Mutational analysis of a minibinder against S-methylmethionine:homocysteine methyltransferase

The binder covered a surface of S-methylmethionine:homocysteine methyltransferase made of helices and an intervening loop, where aromatic and aliphatic side chains lay among acidic and basic ones. All structures and binding effects described here were computed, and none was measured experimentally.

Target sequence: MPQINPLTALLESHPFAVLDGALATELEARGCNLADNLWSARVLMENPQRIRDVHLDYFRAGAQIAITASYQATPAGFAARGLTEAQSKALIEQSVKLAKEASEIYRAENPEAGTLLVAGSVGPYGAYLADGSEYRGDYVRSHEEFQLFHRPRIEALLNAGADLLACETLPSFAEIKALADLLSEYPDARAWFSFTLRDDKHLSDGTPLVQVVDALSASPQIVALGINCIALNKTTAALKHLQSLSALPLVVYPNSGETYDAVTKVWHAHGDTCASLAAYLPQWLEAGARLIGGCCRTTPQDIAALSEHH

Starting binder, 69 residues: RRRRKELREALLELRIALRAEFSQILLAKISEKYGDPEDSEKAREIYKAMAKEFDEAMEEFIEEFLEEQ

Predicted starting complex, target first:
């Protein structure tokens, strides 16, 4: 059956697709303890409905694509915690099931809802190391080792019915190439690739984006390219550069522009930064962004503001 | 031939696991002596240098071990 590009229905029906926002800060607001570098495993095992509830809040805010709680969920990471391969697979599959359950709940509330998608999150090897290297790209691994690391999570996400993969926060050109090649073993799979950057023209590991995009141009399975987990004020220049390199729809989901109030000791989304995602929307659309949402510390309110211009 | 391929995959899986443990231990030790690598360029440079040495040593070990088998 020809569901070749799962984004087609959204992008033909809307000027852009609305992604969700941050999972971690919303879970903390619901009382989840995230003082663990593999917090997703703890929440998946102990309070899975909290994850579903966050996904549902984002759908209610207008998100059309939920990104699963699998960014750091790898069999290698779970094995370090004493889980078997079967247990690890089940937790990764559960991350997809929870997002799908949330979409079903939302659709029951809103029978006229259009297309809703679940994107299986695939974080980089640097996220597994938990040493900040997902923003530096300063790890070196062979093509074979990257594929050995990534294969079991990708298989679990696809087997659980993820509509596409979000290969996100990618800092390493060698890893990006290994992932693209790995996807060719799953010919029905589609993915977006989003990067961390050293500057508006270079991947975190220093590789010029022109080389990255050129290397990925041969893969029909990559349906969008972009950037995530980037400062809000650095997004437009990077998108314009990517637009000059690729005809693919671009994806952008930056970190919140909130500021710290030293008097009250809380983060505020008020003032100039409160509407800052929505304020960037015209620039992003002009720069070719067609998948738009939030990353760290963004909220359902931020997503609702984007959705109002949808 | 099959045995060699299976041994290589096992060694790569071992390298994956050891590297993560090395990173966490090294970050803790560096933070004690030099401050958090996110806040100190000196700490960051030391971490990166030691991580590079670990990666190179493990790669050399794996290649030499497989050649001897």

Initially, the binder's first helix lay across target Tyr125, Tyr128 and Leu129 and the helical face bearing Glu144, Glu145, Leu148 and Phe149. Its second helix reached the target's loop residues Asp131 and Arg141. Each step was compared with the baseline, the best design up to that point.

Step 1. With Ile16Met introduced, the predicted affinity of the binder for the target fell. Binder Ile16 had nestled among target Tyr125, Tyr128, Glu145 and Phe149, with a backbone hydrogen bond to Tyr128. The variant could not be placed reliably, so its contacts were unknown; flexible methionine may have filled this site less well than compact, branched isoleucine.

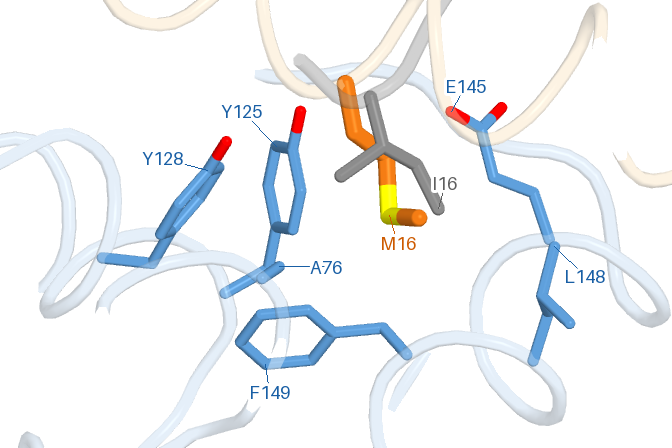
Ile16Met near target Tyr125, Tyr128, Glu145 and Phe149, with the old side chain in gray, the new in orange and target residues in blue. The close-ups each come from a single predicted structure, whose polar contacts are dashed; the text counts only contacts that most of the models share.

Step 2. Following Arg15Tyr, the binder was predicted to bind more weakly. Binder Arg15 had formed a salt bridge with target Glu145 and a hydrogen bond to the Val140 backbone, despite lying near the positive Arg141. The variant's position was uncertain, but uncharged tyrosine could not have preserved that salt bridge.

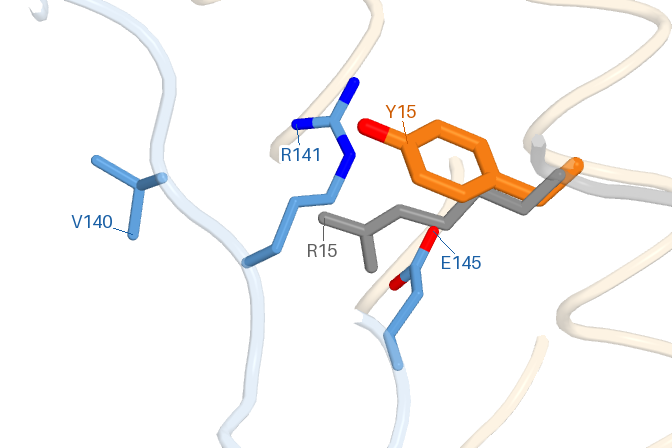
Arg15Tyr laid onto the baseline pose, with target Val140, Arg141 and Glu145.

Step 3. Leu12Asn, Ala17Met and Ser23Tyr were tried together; modelled binding dropped. Binder Leu12 had rested against target Glu144, while Ala17 grazed Tyr128 and Ser23 grazed Leu129 and Asp131. No dependable arrangement emerged. Lost nonpolar contact at position 12 or added bulk at the other two sites could have been responsible.

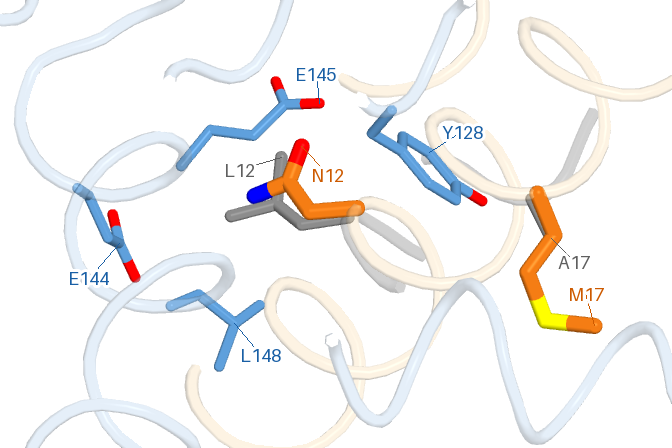
Leu12Asn and Ala17Met laid onto the baseline pose, with target Tyr128, Glu144, Glu145 and Leu148.

Step 4. With Ala20Gly introduced, predicted affinity rose, and the variant became the baseline. Binder Ala20 had pressed against target Tyr128, whereas glycine only brushed Tyr128 and Leu129. Glycine usually destabilizes a helix, but removing the methyl group may have let this one settle more comfortably against the target.

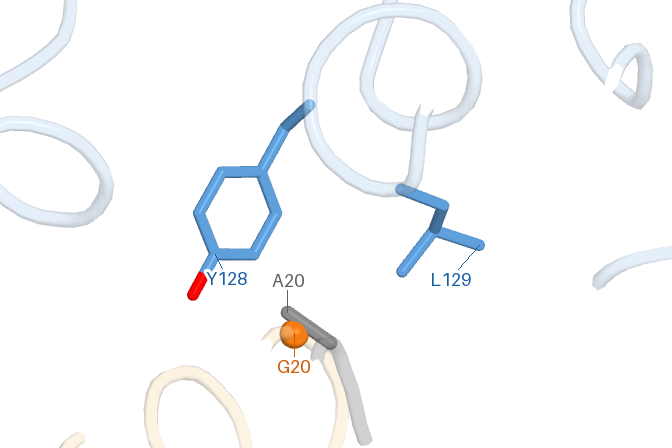
Ala20Gly with target Tyr128 and Leu129.

Step 5. Following Leu27Arg, the binder was expected to bind much more weakly. Binder Leu27 had lain against target Asp131. Although oppositely charged, arginine formed no salt bridge and merely skimmed Ala130 and Asp131, while binder Gln24 lost a hydrogen bond to target Asn37. Close fit apparently mattered more here than complementary charge.

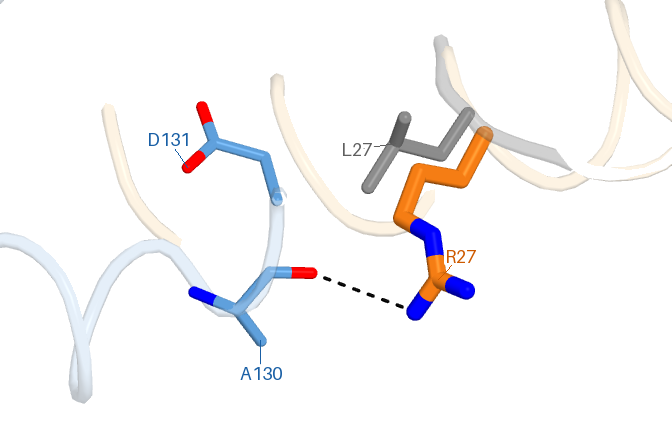
Leu27Arg with target Ala130 and Asp131.

Step 6. Arg19His was tried; modelled binding rose sharply, and the mutation was retained. Binder Arg19 had contacted target Leu129 while holding its positive charge near Arg141. Histidine, shorter and mostly neutral, fitted against Tyr125, Leu129 and Arg141 and hydrogen-bonded to Tyr125 and Arg141, probably replacing repulsion with attraction. Elsewhere, binder Lys48 gained a salt bridge with target Asp138 and Arg15 gained contact with Arg141, although Ile16 lost contact with Glu145.

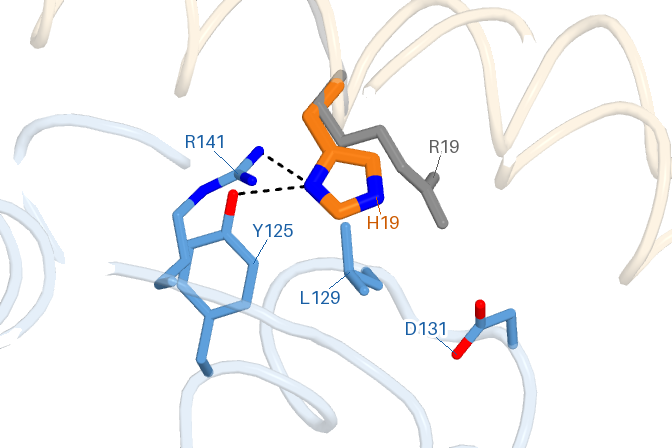
Arg19His with target Tyr125, Leu129, Asp131 and Arg141.

Step 7. With Leu27Asn introduced, predicted affinity fell steeply. Asparagine gave up leucine's contact with target Asp131 and scarcely reached Ala130, and binder Gln24 lost its hydrogen bonds to Asn37 and the Leu129 backbone. Both polar replacements had thus disturbed Gln24, suggesting that leucine helped seat this end of the helix.

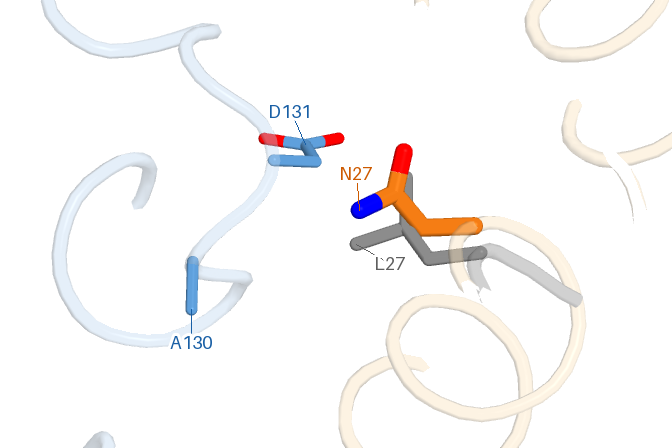
Leu27Asn with target Ala130 and Asp131.

Step 8. Following Glu21Ile, Ser23Ala and Ala51Leu, the binder was predicted to bind more strongly, and all three were carried forward. Position 21 lost its faint contact with target Ala80, position 23 still brushed Leu129, and Leu51 newly grazed Asp131. Binder Ile16 regained Glu145 and Arg44 met target Arg136, while Arg15 lost its packing against Arg141. These small shifts neither explained the gain clearly nor singled out one mutation.

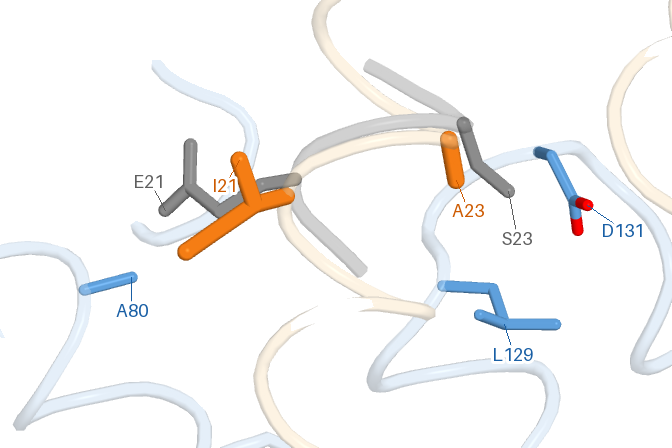
Ser23Ala and Glu21Ile with target Ala80, Leu129 and Asp131.

Step 9. Glu9Lys was tried; modelled binding held roughly steady, and the baseline was kept. Binder Glu9 had touched target Leu148 near the similarly charged Glu144. Lysine preserved the Leu148 contact and removed the pairing of like charges but formed no salt bridge, so the repulsion had probably been minor.

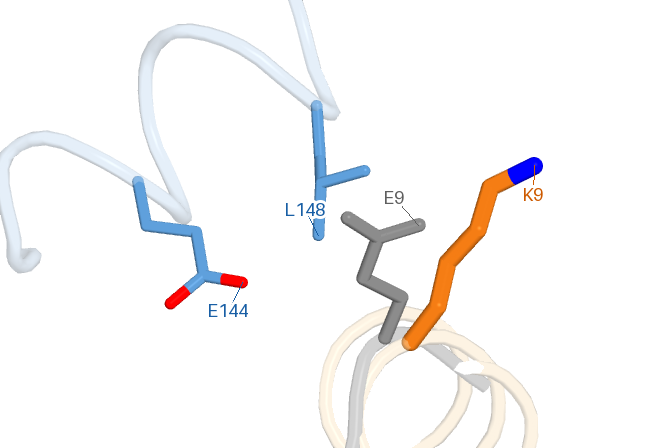
Glu9Lys with target Glu144 and Leu148.

Step 10. With Leu12Phe, Arg15His and Asp39Tyr introduced, predicted affinity fell markedly. Binder Leu12 had spanned target Glu144, Glu145 and Leu148; phenylalanine no longer reached Glu144. His15 lost the Glu145 salt bridge and only grazed Arg141. New contacts, including binder Tyr39 against target Ala262, did not compensate. The missing salt bridge was a plausible cause, consistent with step 2, but was not isolated.

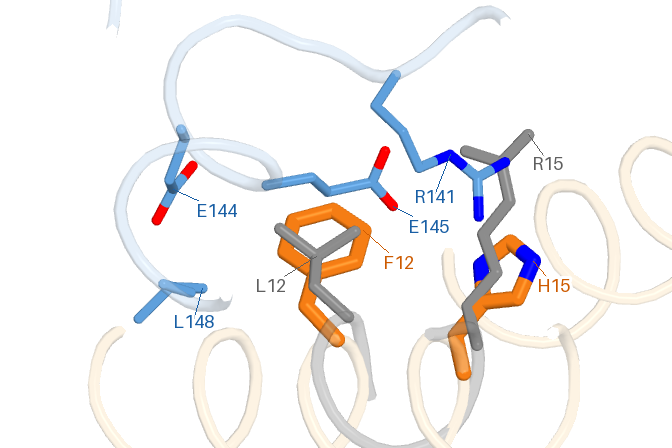
Leu12Phe and Arg15His with target Arg141, Glu144, Glu145 and Leu148.

Step 11. Following Glu9Asp, Leu12Asp and Tyr47Phe, the binder was expected to bind far more weakly. Its placement was too uncertain to assign contacts. Asp12 would have put negative charge where leucine had met target Glu144 and Glu145, and Phe47 lacked the hydroxyl for tyrosine's hydrogen bond to Asp131. Either might have contributed, as might the shorter side chain at position 9, beside Leu148.

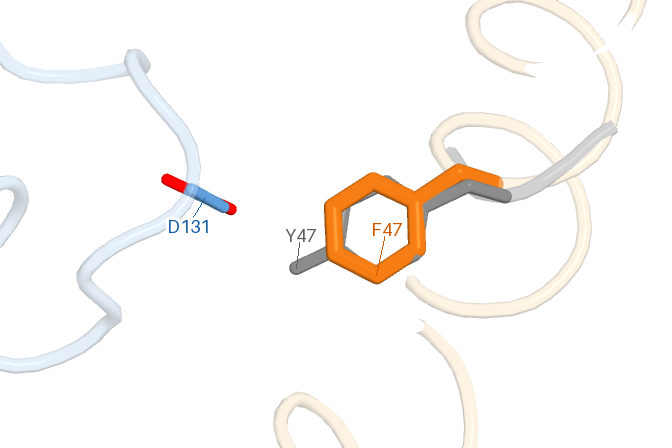
Tyr47Phe laid onto the baseline pose, with target Asp131.

Step 12. Arg44Asn was tried; modelled binding was essentially unchanged, and the mutation was not retained. Binder Arg44 had leaned against the likewise positive target Arg136, which asparagine hardly reached, and binder Arg15 lost its packing against Glu145. Relief of repulsion and loss of contact may have cancelled out.

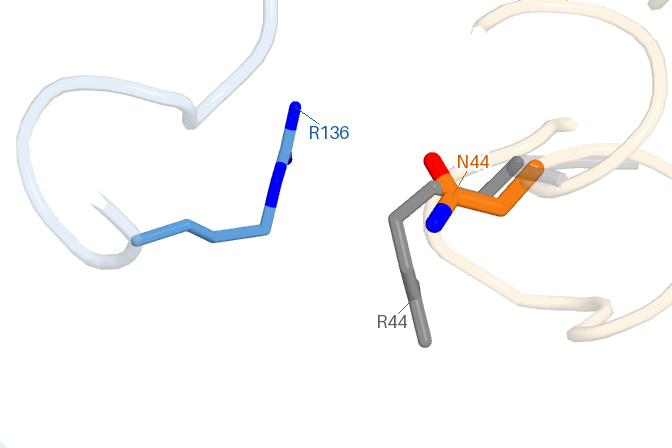
Arg44Asn with target Arg136.

Step 13. With Tyr47His introduced, predicted affinity fell. Like tyrosine, histidine lay against target Asp131 and hydrogen-bonded to it. Binder Gln24 gained a bond to the Ala130 backbone, but His19 lost its bond to Arg141, and Arg15 and Ile16 lost packing against Glu145 and Tyr125, respectively. The shorter side chain may have reached Asp131 only by shifting the binder.

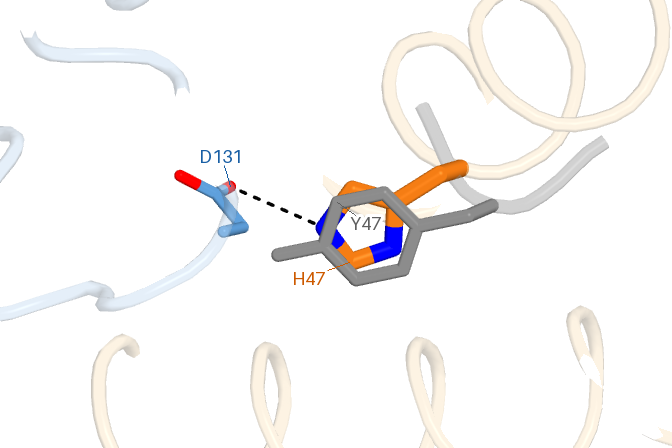
Tyr47His with target Asp131.

Step 14. Following Arg15Lys, Ala17Ile and Lys48Leu, the binder was predicted to bind more strongly, and this variant became the baseline. Binder Lys15 conserved the Glu145 salt bridge. Where alanine had grazed target Tyr128, Ile17 reached Ala76 and Ala79 and made a backbone hydrogen bond to Tyr128. Leu48 exchanged the Asp138 salt bridge for packing against that residue and removed a positive charge near Arg136. Binder Ile21 also met Ala80, and Glu38 met Asp131 and Gly132. Wider nonpolar coverage plausibly helped, although no mutation could be credited alone.

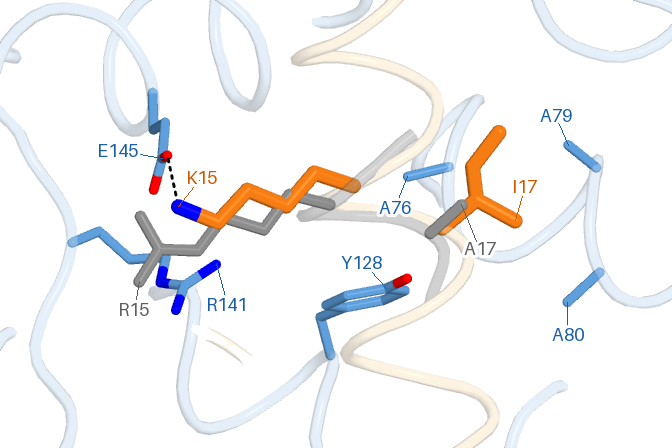
Arg15Lys and Ala17Ile with target Ala76, Ala79, Ala80, Tyr128, Arg141 and Glu145.

Step 15. Glu9Lys, Glu38Ile and Ala43Gly were tried together; modelled binding stayed about level, and the baseline stood. Binder Lys9 again kept the contact with target Leu148. In the binder's loop, Ile38 retained Asp131 but lost Gly132, while position 43 had no persistent contact before or after. These positions seemed tolerant, though opposing effects could not be excluded.

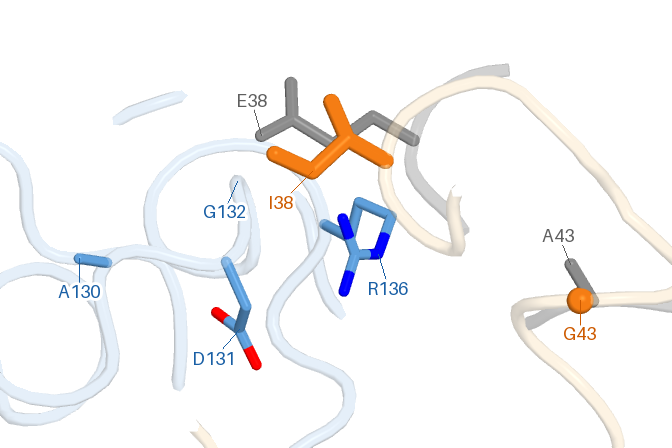
Glu38Ile and Ala43Gly with target Ala130, Asp131, Gly132 and Arg136.

Step 16. With Ile16Tyr, Ala23Leu and Glu38Ile introduced, predicted affinity fell sharply. Binder Tyr16 reached target Ala76, Tyr125 and Leu148 and hydrogen-bonded to the Glu145 backbone, but lost isoleucine's contacts with Tyr128. Leu23 pressed against Tyr128 and Leu129, and Ile38 against Ala130 and Asp131. Meanwhile, binder Leu12 and Lys15 lost packing against Glu145, and Ile17 lost Ala76. Since Glu38Ile had appeared tolerated in step 15, bulk at position 16 or 23 probably displaced neighboring residues.

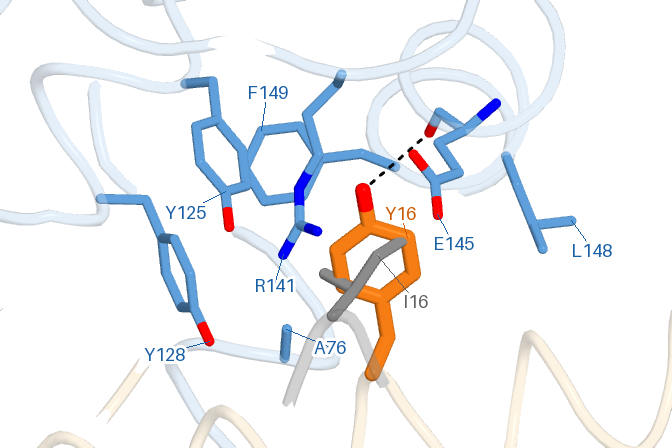
Ile16Tyr with target Ala76, Tyr125, Tyr128, Glu145, Leu148 and Phe149.

The best design came from step 14 and carried Arg15Lys, Ala17Ile, Arg19His, Ala20Gly, Glu21Ile, Ser23Ala, Lys48Leu and Ala51Leu. Its interface was modelled confidently, and it was predicted to bind far more strongly than the starting binder.

Final binder: RRRRKELREALLELKIILHGIFAQILLAKISEKYGDPEDSEKAREIYLAMLKEFDEAMEEFIEEFLEEQ

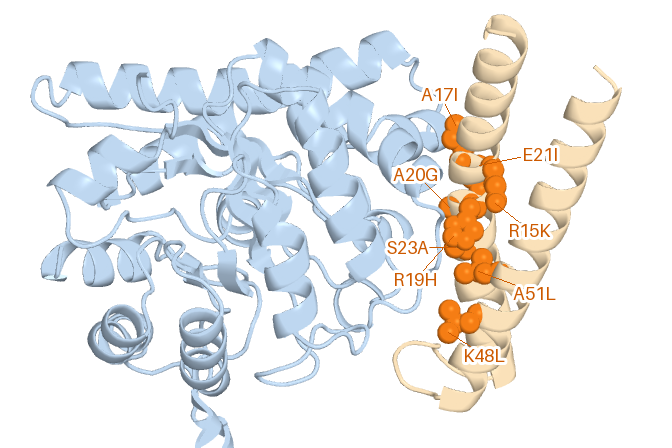
The final complex, with the target in pale blue, the binder in pale orange and side chains differing from the start as orange spheres.

The predictions favored an interface carried mainly by the binder's first helix: isoleucine at position 16 against target Tyr128 and Phe149, a positive side chain at 15 for Glu145, histidine at 19 bonding to Tyr125 and Arg141, and glycine at 20 beside Tyr128. Around target Asp131, they favored leucine at 27 and tyrosine at 47, with Gln24 bonded to Asn37 and the Leu129 backbone. Less certainly, since these changed only in combination, they favored leucine at 12, a small residue at 23, and isoleucines at 17 and 21 over target Ala76, Ala79 and Ala80. They disfavored rings at 15, methionine and possibly tyrosine at 16, arginine at 19, polar residues at 27 and histidine at 47. Removing like charges at the more peripheral positions 9 and 44 brought no clear predicted benefit.